# Side-chain requirements of a nanobody directed at an Amycolatopsis SH3 domain-containing protein

A tyrosine on a β-strand marks this site, offering a binder an aromatic surface among charged and polar neighbours. It belongs to an SH3 domain-containing protein from Amycolatopsis, of which the sequence below may be one domain.

Target: MRISKTLTAAALTLAAAAATISPALAAPALAPYRVTPWHDARVRQLPTTHSQQVDYVTADNGYDAYCWTHGENIEGNDIWVRQLGDTYKQGYVAAYYLKGGVTGGVGTQCG

Starting nanobody: DVQLQASGGGSVQAGGSLRLSCVASQNISSFMGMGWYRQVPGSQRERVALIGEDSTKYAGSVEGRFTISRDNAKNSIYLQMNNLKPEDSAVYYCRASDDDSYWGQGTQVTVSS

Backbone model:
Amino acid sequence: MRISKTLTAAALTLAAAAATISPALAAPALAPYRVTPWHDARVRQLPTTHSQQVDYVTADNGYDAYCWTHGENIEGNDIWVRQLGDTYKQGYVAAYYLKGGVTGGVGTQCG
Amino acid sequence: DVQLQASGGGSVQAGGSLRLSCVASQNISSFMGMGWYRQVPGSQRERVALIGEDSTKYAGSVEGRFTISRDNAKNSIYLQMNNLKPEDSAVYYCRASDDDSYWGQGTQVTVSS
């Protein structure tokens, strides 16, 4: 009848800290595409010239790009590309300004 | 037509500081963006520091030493260059992006050892 013991395991419990990754530490997902504008253009908050500019792109530079979507028709092309700009803000560039065909060479539609 | 006037270059010893200024002939708040570039003879112009609406970007070789800033009331951007190195010697150009791309005349920066 008696099992004795001496077990004072100091269970230092590790608090399961939910590892909250600070938004400032989260790197953006690697972009599967690289786009090159043939002309300077604005990077817009939404795929329309009626939205705020959030960044810009410079002709002949390369930029990381993620996907394409439909938006305002610019010179016969209603495709906009979600991509980074010169100051690394993300937004939409009208694909009309991009080399590489109607979608700027971006194969994935934004989901 | 946009005119850009760059100034503030000069000669300085390594470790020194310079401040470049670029004044635009029109309101800079409407530009897509502005920035500083530099060129050594025989090389392509390279980006040094870029400024957008609420953001900046630096070349890796100058980050932490150079600071770009903007004063919309004076239609100007600036480049504060600290801890200068001989490899920073170049002609520095300011650029504005609007409907077209506009360049200022260069200002020479010379850093001696």

All structures and effects on binding are computed estimates, not measurements. Residues are numbered sequentially along each chain, without an antibody numbering scheme.

In the starting model, the binder's CDR1 and CDR3 meet that tyrosine, Tyr56, and the target segment from Asp40 to Arg42. CDR2 and framework Arg47 face the target stretch from Asp86 to Lys89. Each step mutates the best design so far and is compared with it.

1. The mutation p.Gly52Ala adds a methyl group in CDR2, where glycine only grazes target Tyr56 and Thr87. One would expect this variant to bind more tightly than the starting design, and it is carried forward. Ala52 rests against Tyr56, probably filling a small gap. Binder Ser30 gains a backbone hydrogen bond to target Arg42, while binder Met34 loses one to Tyr56.

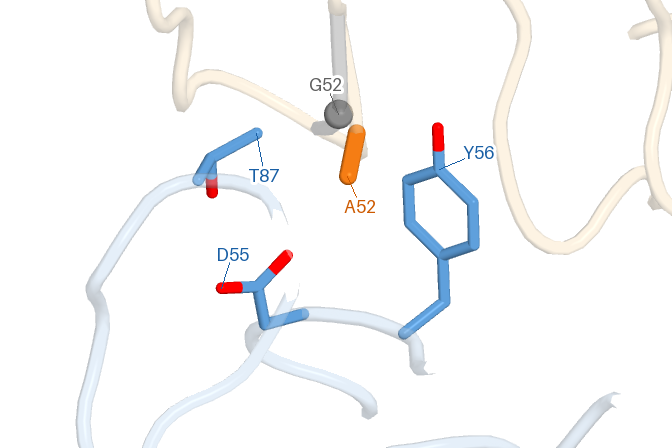
The p.Gly52Ala site with target Asp55, Tyr56 and Thr87; close-ups show the old side chain in gray, the new in orange and target residues in blue. Here and below, any dashes link polar atoms that lie close in one sampled model; the text follows the consensus of the predictions, so the two can differ.

2. In CDR3, p.Ser101Lys replaces a serine in marginal contact with target Asp40. The binder carrying it shows a predicted loss of affinity and is set aside. The lysine only brushes target Asp40 and Ala59. Binder Asp98 gains a salt bridge to target Arg42 and binder Arg95 loses its hydrogen bond to target Thr58, a trade that does not clearly explain the loss.

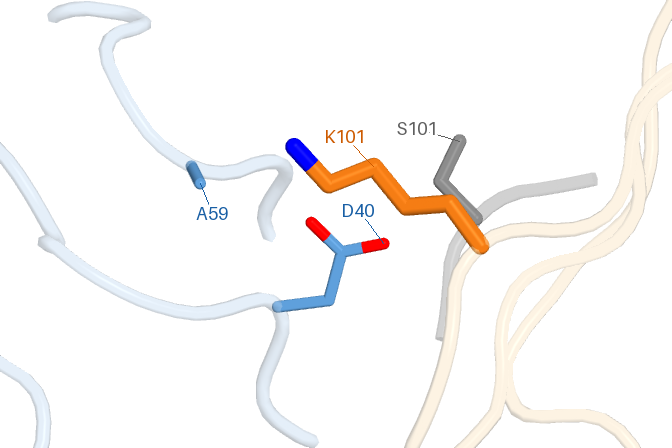
The p.Ser101Lys site with target Asp40 and Ala59.

3. The mutation p.Ser97Gln lengthens a CDR3 residue that hydrogen-bonds to target Asp40 and lies against Tyr56. Predicted affinity stays about the same, and serine is retained. Glutamine keeps both contacts and adds a hydrogen bond to target Thr58, but binder Arg95 loses its links to Asp40 and Thr58, so gains and losses may cancel.

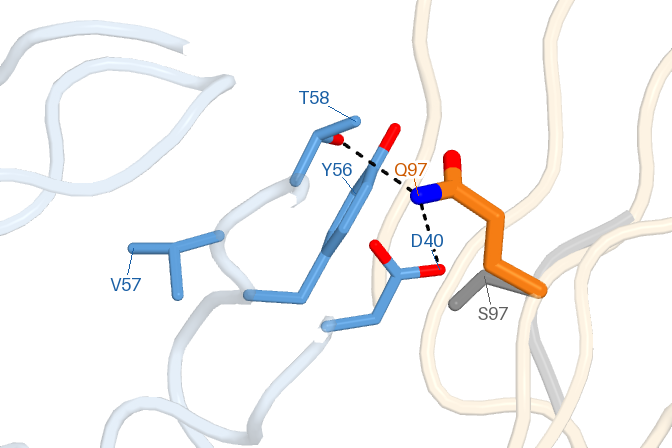
The p.Ser97Gln site with target Asp40, Tyr56, Val57 and Thr58, the old binder superposed on the new pose.

4. The pair p.Thr56Gln/p.Ser101Pro alters CDR2 and CDR3 residues that skim target Thr87 and Asp40, respectively. Tighter binding is expected than for the best design so far, and both mutations are kept. The new residues remain peripheral, while binder Met34 regains its backbone bond to target Tyr56 and binder Arg95 loses its bond to target Thr58. Proline might stiffen CDR3, but neither mutation can be credited alone.

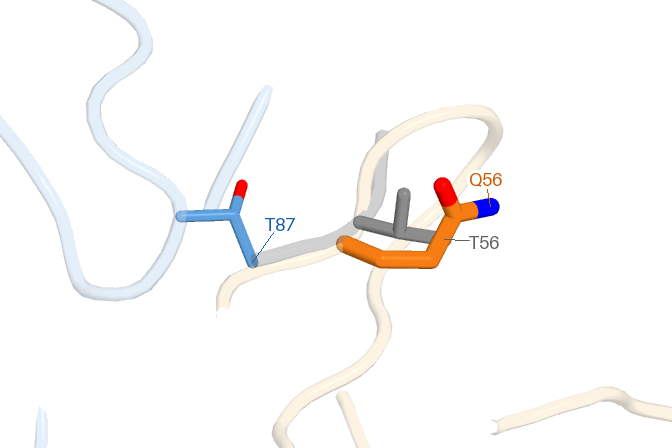
The p.Thr56Gln site with target Thr87.

5. In CDR2, p.Lys57Ile replaces a lysine lying against target Thr87 and Tyr88. This binder shows a loss of modelled affinity, so lysine stays. Isoleucine touches the same residues, but binder Met34 loses its bond to target Tyr56, and binder Ser55 its packing against target Lys89. A β-branched, wholly nonpolar side chain may seat this edge less well.

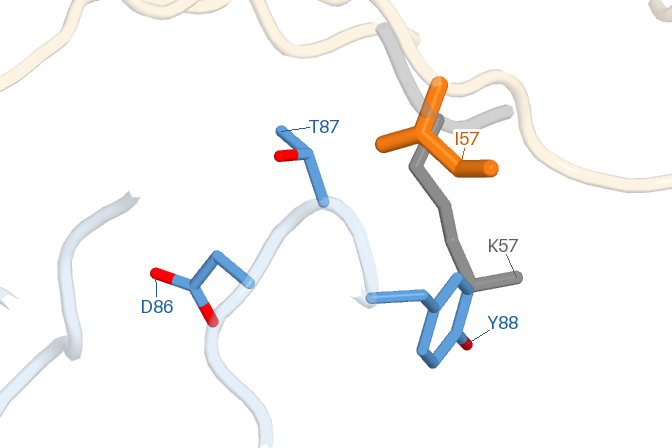
The p.Lys57Ile site with target Asp86, Thr87 and Tyr88.

6. The mutation p.Ser97Asp places a carboxylate where serine bonds to target Asp40 and touches Tyr56. Predicted affinity falls sharply, and the variant is dropped. No reliable pose emerges, but repulsion between the new aspartate and Asp40 is a plausible cause.

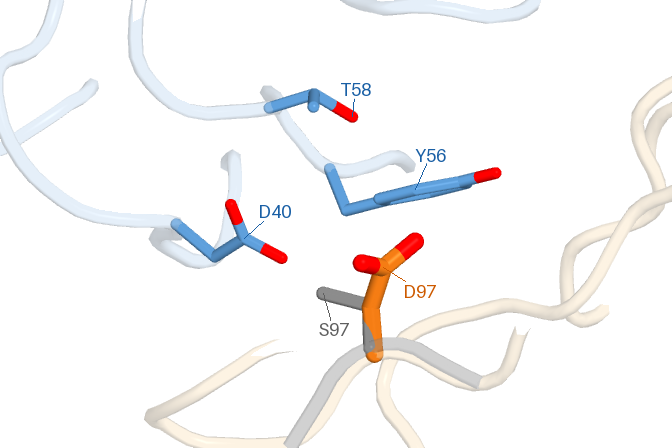
The p.Ser97Asp variant superposed on the earlier pose, with target Asp40, Tyr56 and Thr58.

7. The pair p.Leu50Pro/p.Arg95Gln changes a CDR2 leucine resting on target Asp86 and the CDR3 arginine salt-bridged to target Asp40. One would expect far weaker binding, and neither mutation is kept. The complex cannot be modelled with confidence. Glutamine lacks the charge for the bridge and proline may distort the backbone, though their effects cannot be separated.

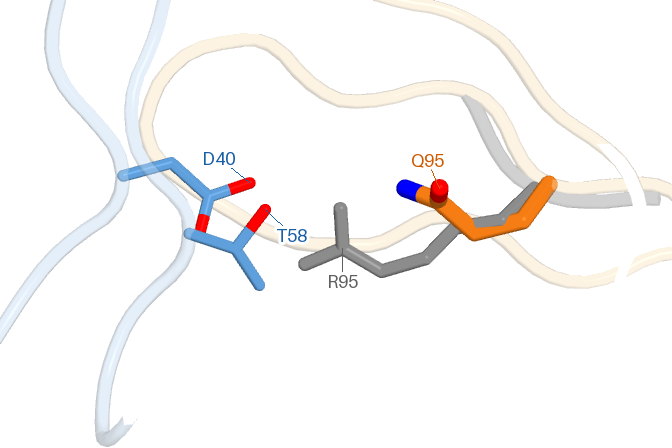
The p.Arg95Gln site superposed on the earlier pose, with target Asp40 and Thr58.

8. In CDR2, p.Ala52Phe/p.Glu53Asp replaces the alanine against target Tyr56 and a glutamate grazing target Gln53. The binder shows essentially no change in predicted affinity and is not adopted. Phe52 spreads across target Gln53, Val54, Asp55 and Tyr56, whereas binder Asp53 makes no lasting contact. Packing shifts elsewhere, and lost hydrogen bonds to target Arg42 and Thr87 may offset the broader contact.

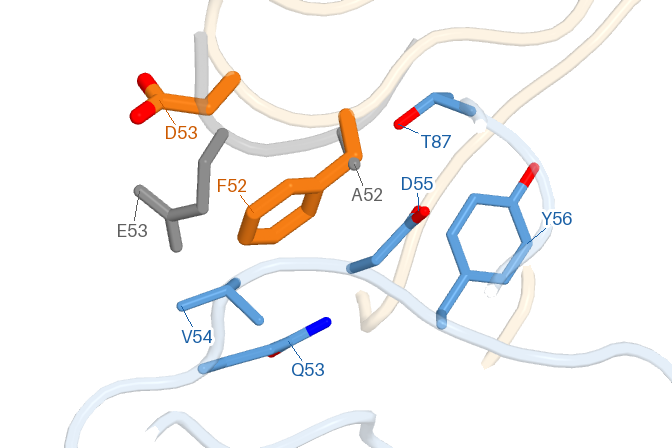
The p.Ala52Phe/p.Glu53Asp sites with target Gln53 to Tyr56 and Thr87.

9. The pair p.Arg95Asp/p.Asp98Arg reverses two CDR3 charges, the first bridged to target Asp40 and the second scarcely reaching it. Predicted affinity drops steeply, and the pair is discarded. There is no dependable pose, but position 95 would now present like charge to Asp40, and an arginine at 98 apparently cannot compensate.

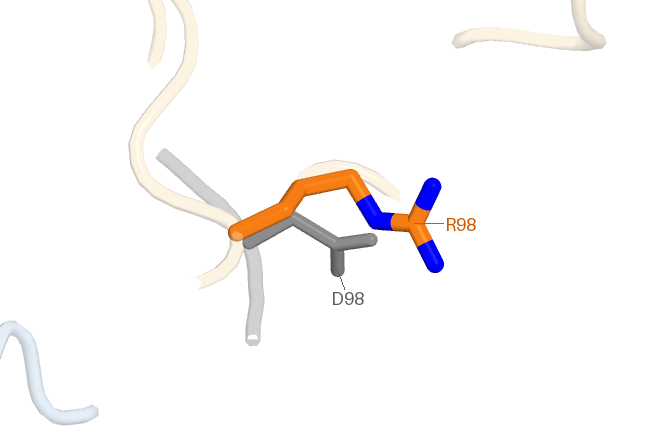
The p.Asp98Arg site superposed on the earlier pose, with no target residue near enough to draw.

10. The pair p.Met32Val/p.Ser97Asp alters the serine bonded to target Asp40 and a CDR1 methionine that contacts target Asp40, Ala41, Arg42 and Tyr56, with a backbone hydrogen bond to Gln53. Much weaker binding is expected, and the variant is rejected. Its placement is uncertain. Since p.Ser97Asp is already very damaging alone, little can be inferred about valine.

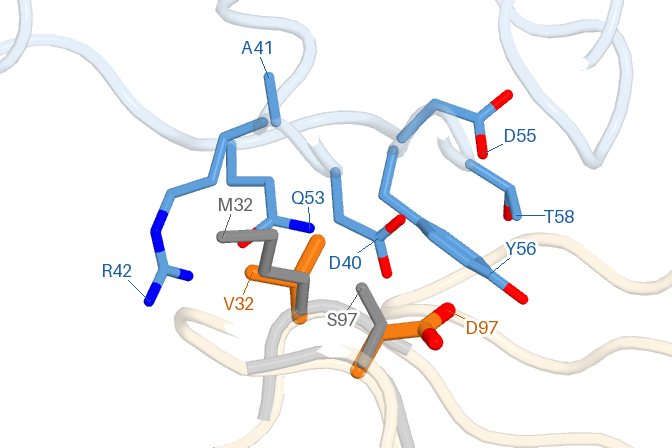
The p.Met32Val/p.Ser97Asp variant superposed on the earlier pose, with target residues including Asp40, Arg42 and Tyr56.

11. The mutation p.Ser97Val removes the hydroxyl from the residue that bonds to target Asp40 and touches Tyr56. The binder shows a computed loss of affinity, so serine remains. Valine contacts both residues without a hydrogen bond, and binder Met34 loses its bond to Tyr56. Together with the glutamine and aspartate variants, this suggests a preference for a neutral hydrogen-bond donor.

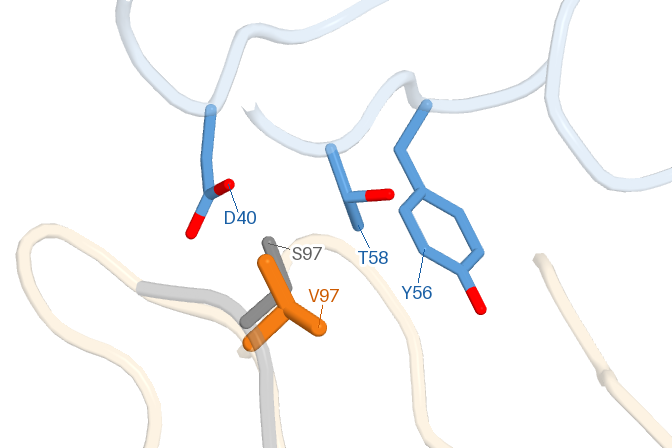
The p.Ser97Val site with target Asp40, Tyr56 and Thr58.

12. In CDR1, p.Gly33Trp puts an indole where glycine lightly touches target Tyr56. Predicted affinity goes down greatly, and glycine is kept. No trustworthy pose is found; there is probably too little room for a large ring beside the tyrosine.

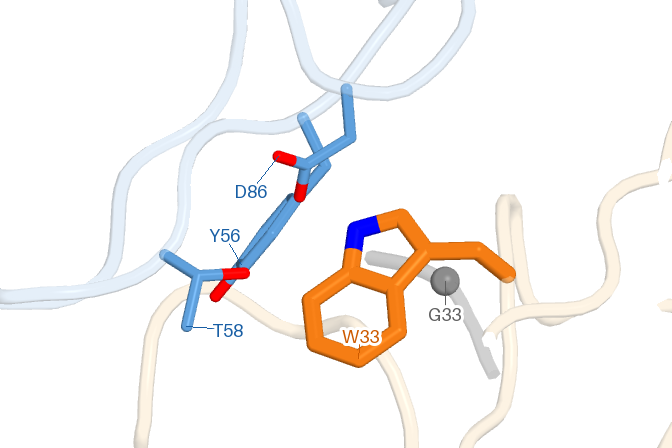
The p.Gly33Trp site with target Tyr56, Thr58 and Asp86.

13. The mutation p.Met32Arg replaces the methionine lodged among target Asp40, Ala41, Arg42 and Tyr56. One would expect this variant to bind far more weakly, and it is set aside. Its pose is unresolved. Despite the nearby aspartate, a bulky positive group may be hard to bury beside Arg42.

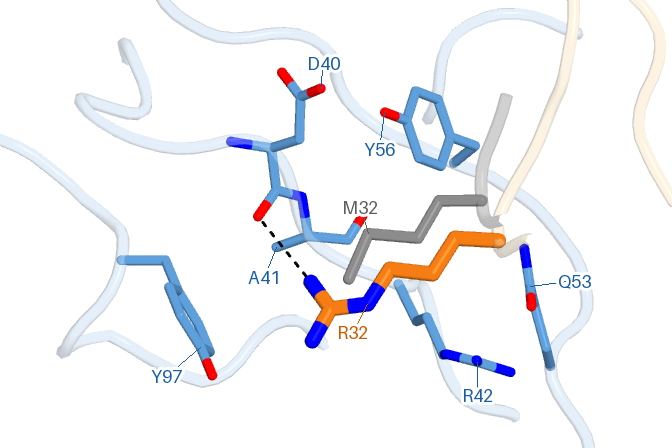
The p.Met32Arg site with target Asp40, Ala41, Arg42, Gln53, Tyr56 and Tyr97.

14. The mutation p.Phe31Trp enlarges a CDR1 aromatic residue that just reaches target Arg42. The binder shows a large predicted loss of affinity and is not retained. It cannot be placed reliably, and so slight an original contact does not explain why. Phenylalanine may instead support the shape of the loop.

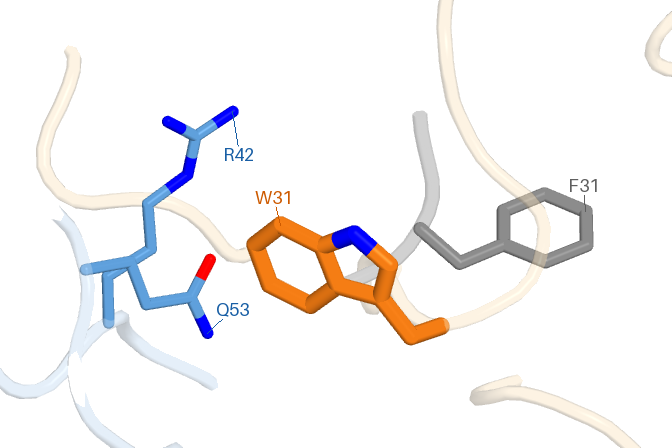
The p.Phe31Trp site with target Arg42 and Gln53.

15. In CDR2, p.Leu50Ile/p.Ser55Gly changes the leucine on target Asp86 and a serine that bonds to target Thr87 and touches Lys89. Predicted affinity declines steeply, and both mutations are dropped. Ile50 contacts Asp86 and Thr87, but Gly55 has no stable partner and the pose shifts, costing binder Met34 its bond to target Tyr56 and binder Lys57 its packing on Thr87. The serine may be an anchor, although isoleucine could also contribute.

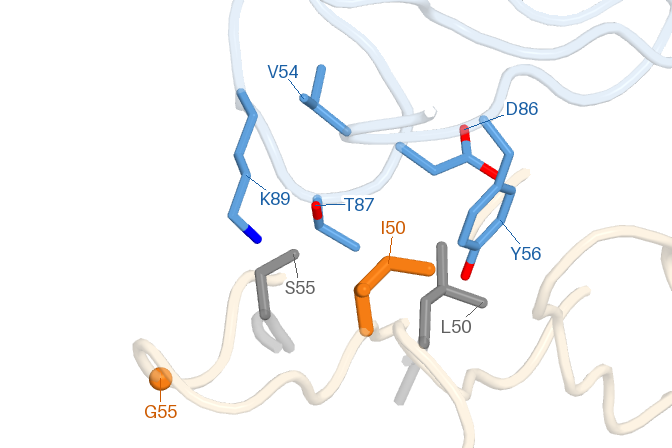
The p.Leu50Ile/p.Ser55Gly sites with target Val54, Tyr56, Asp86, Thr87 and Lys89.

16. The mutation p.Lys57His substitutes an imidazole for the lysine side chain against target Thr87 and Tyr88. The variant is expected to bind more tightly and becomes the best design so far. Histidine has the same partners, so contacts alone do not explain the gain. Its flat, polar ring may fit there better than flexible lysine or branched isoleucine.

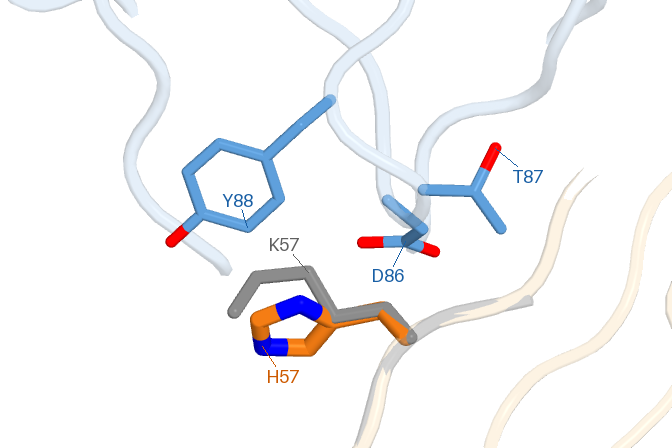
The p.Lys57His site with target Asp86, Thr87 and Tyr88.

17. The pair p.Met32Phe/p.Gly33Phe replaces the methionine between target Tyr56 and the Asp40 to Arg42 segment, along with the glycine skimming Tyr56. This binder shows a severe loss of predicted affinity and is discarded. No credible pose results. Crowding is likely, as with tryptophan at position 33, but neither phenylalanine is tested alone.

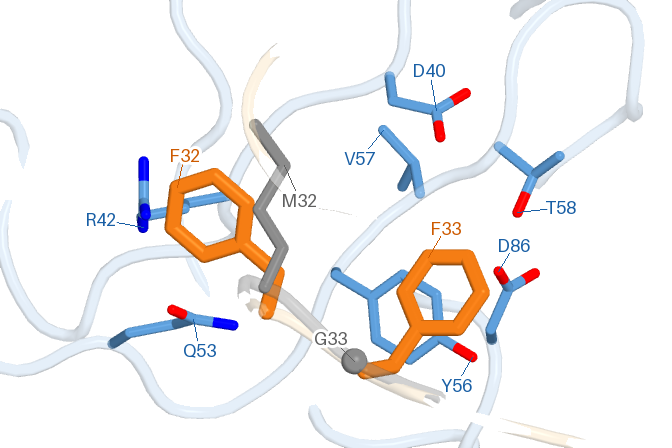
The p.Met32Phe/p.Gly33Phe variant superposed on the earlier pose, with target residues including Asp40, Arg42, Tyr56 and Asp86.

The best design overall comes from step 16 and carries p.Gly52Ala/p.Thr56Gln/p.Lys57His/p.Ser101Pro. It is predicted to bind far better than the starting nanobody, through a confidently modelled interface.

Final sequence: DVQLQASGGGSVQAGGSLRLSCVASQNISSFMGMGWYRQVPGSQRERVALIAEDSQHYAGSVEGRFTISRDNAKNSIYLQMNNLKPEDSAVYYCRASDDDPYWGQGTQVTVSS

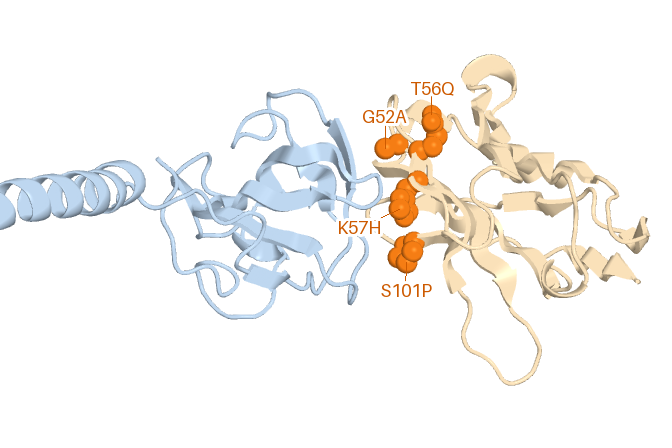
The final complex, with the target in pale blue, the binder in pale orange and side chains that differ from the start as orange spheres.

The predictions favor a binder that surrounds target Tyr56 with a flexible, nonpolar Met32, a minimal Gly33 and a small Ala52; a larger ring at 52, tested only with a second mutation, brings no net gain. Opposite target Asp40, they favor a positive charge at binder position 95 and a neutral hydrogen-bond donor at 97. Along target Asp86 to Lys89, the preferred binder retains the Arg47 salt bridge, Leu50 packing and the Ser55 hydroxyl, and has histidine at 57. Binder Gln56 and Pro101 are supported only as a pair. The models argue against added bulk at binder positions 31 to 33, isoleucine at 57, aspartate or valine at 97, lysine at 101, and the combinations that remove Arg95 or Ser55.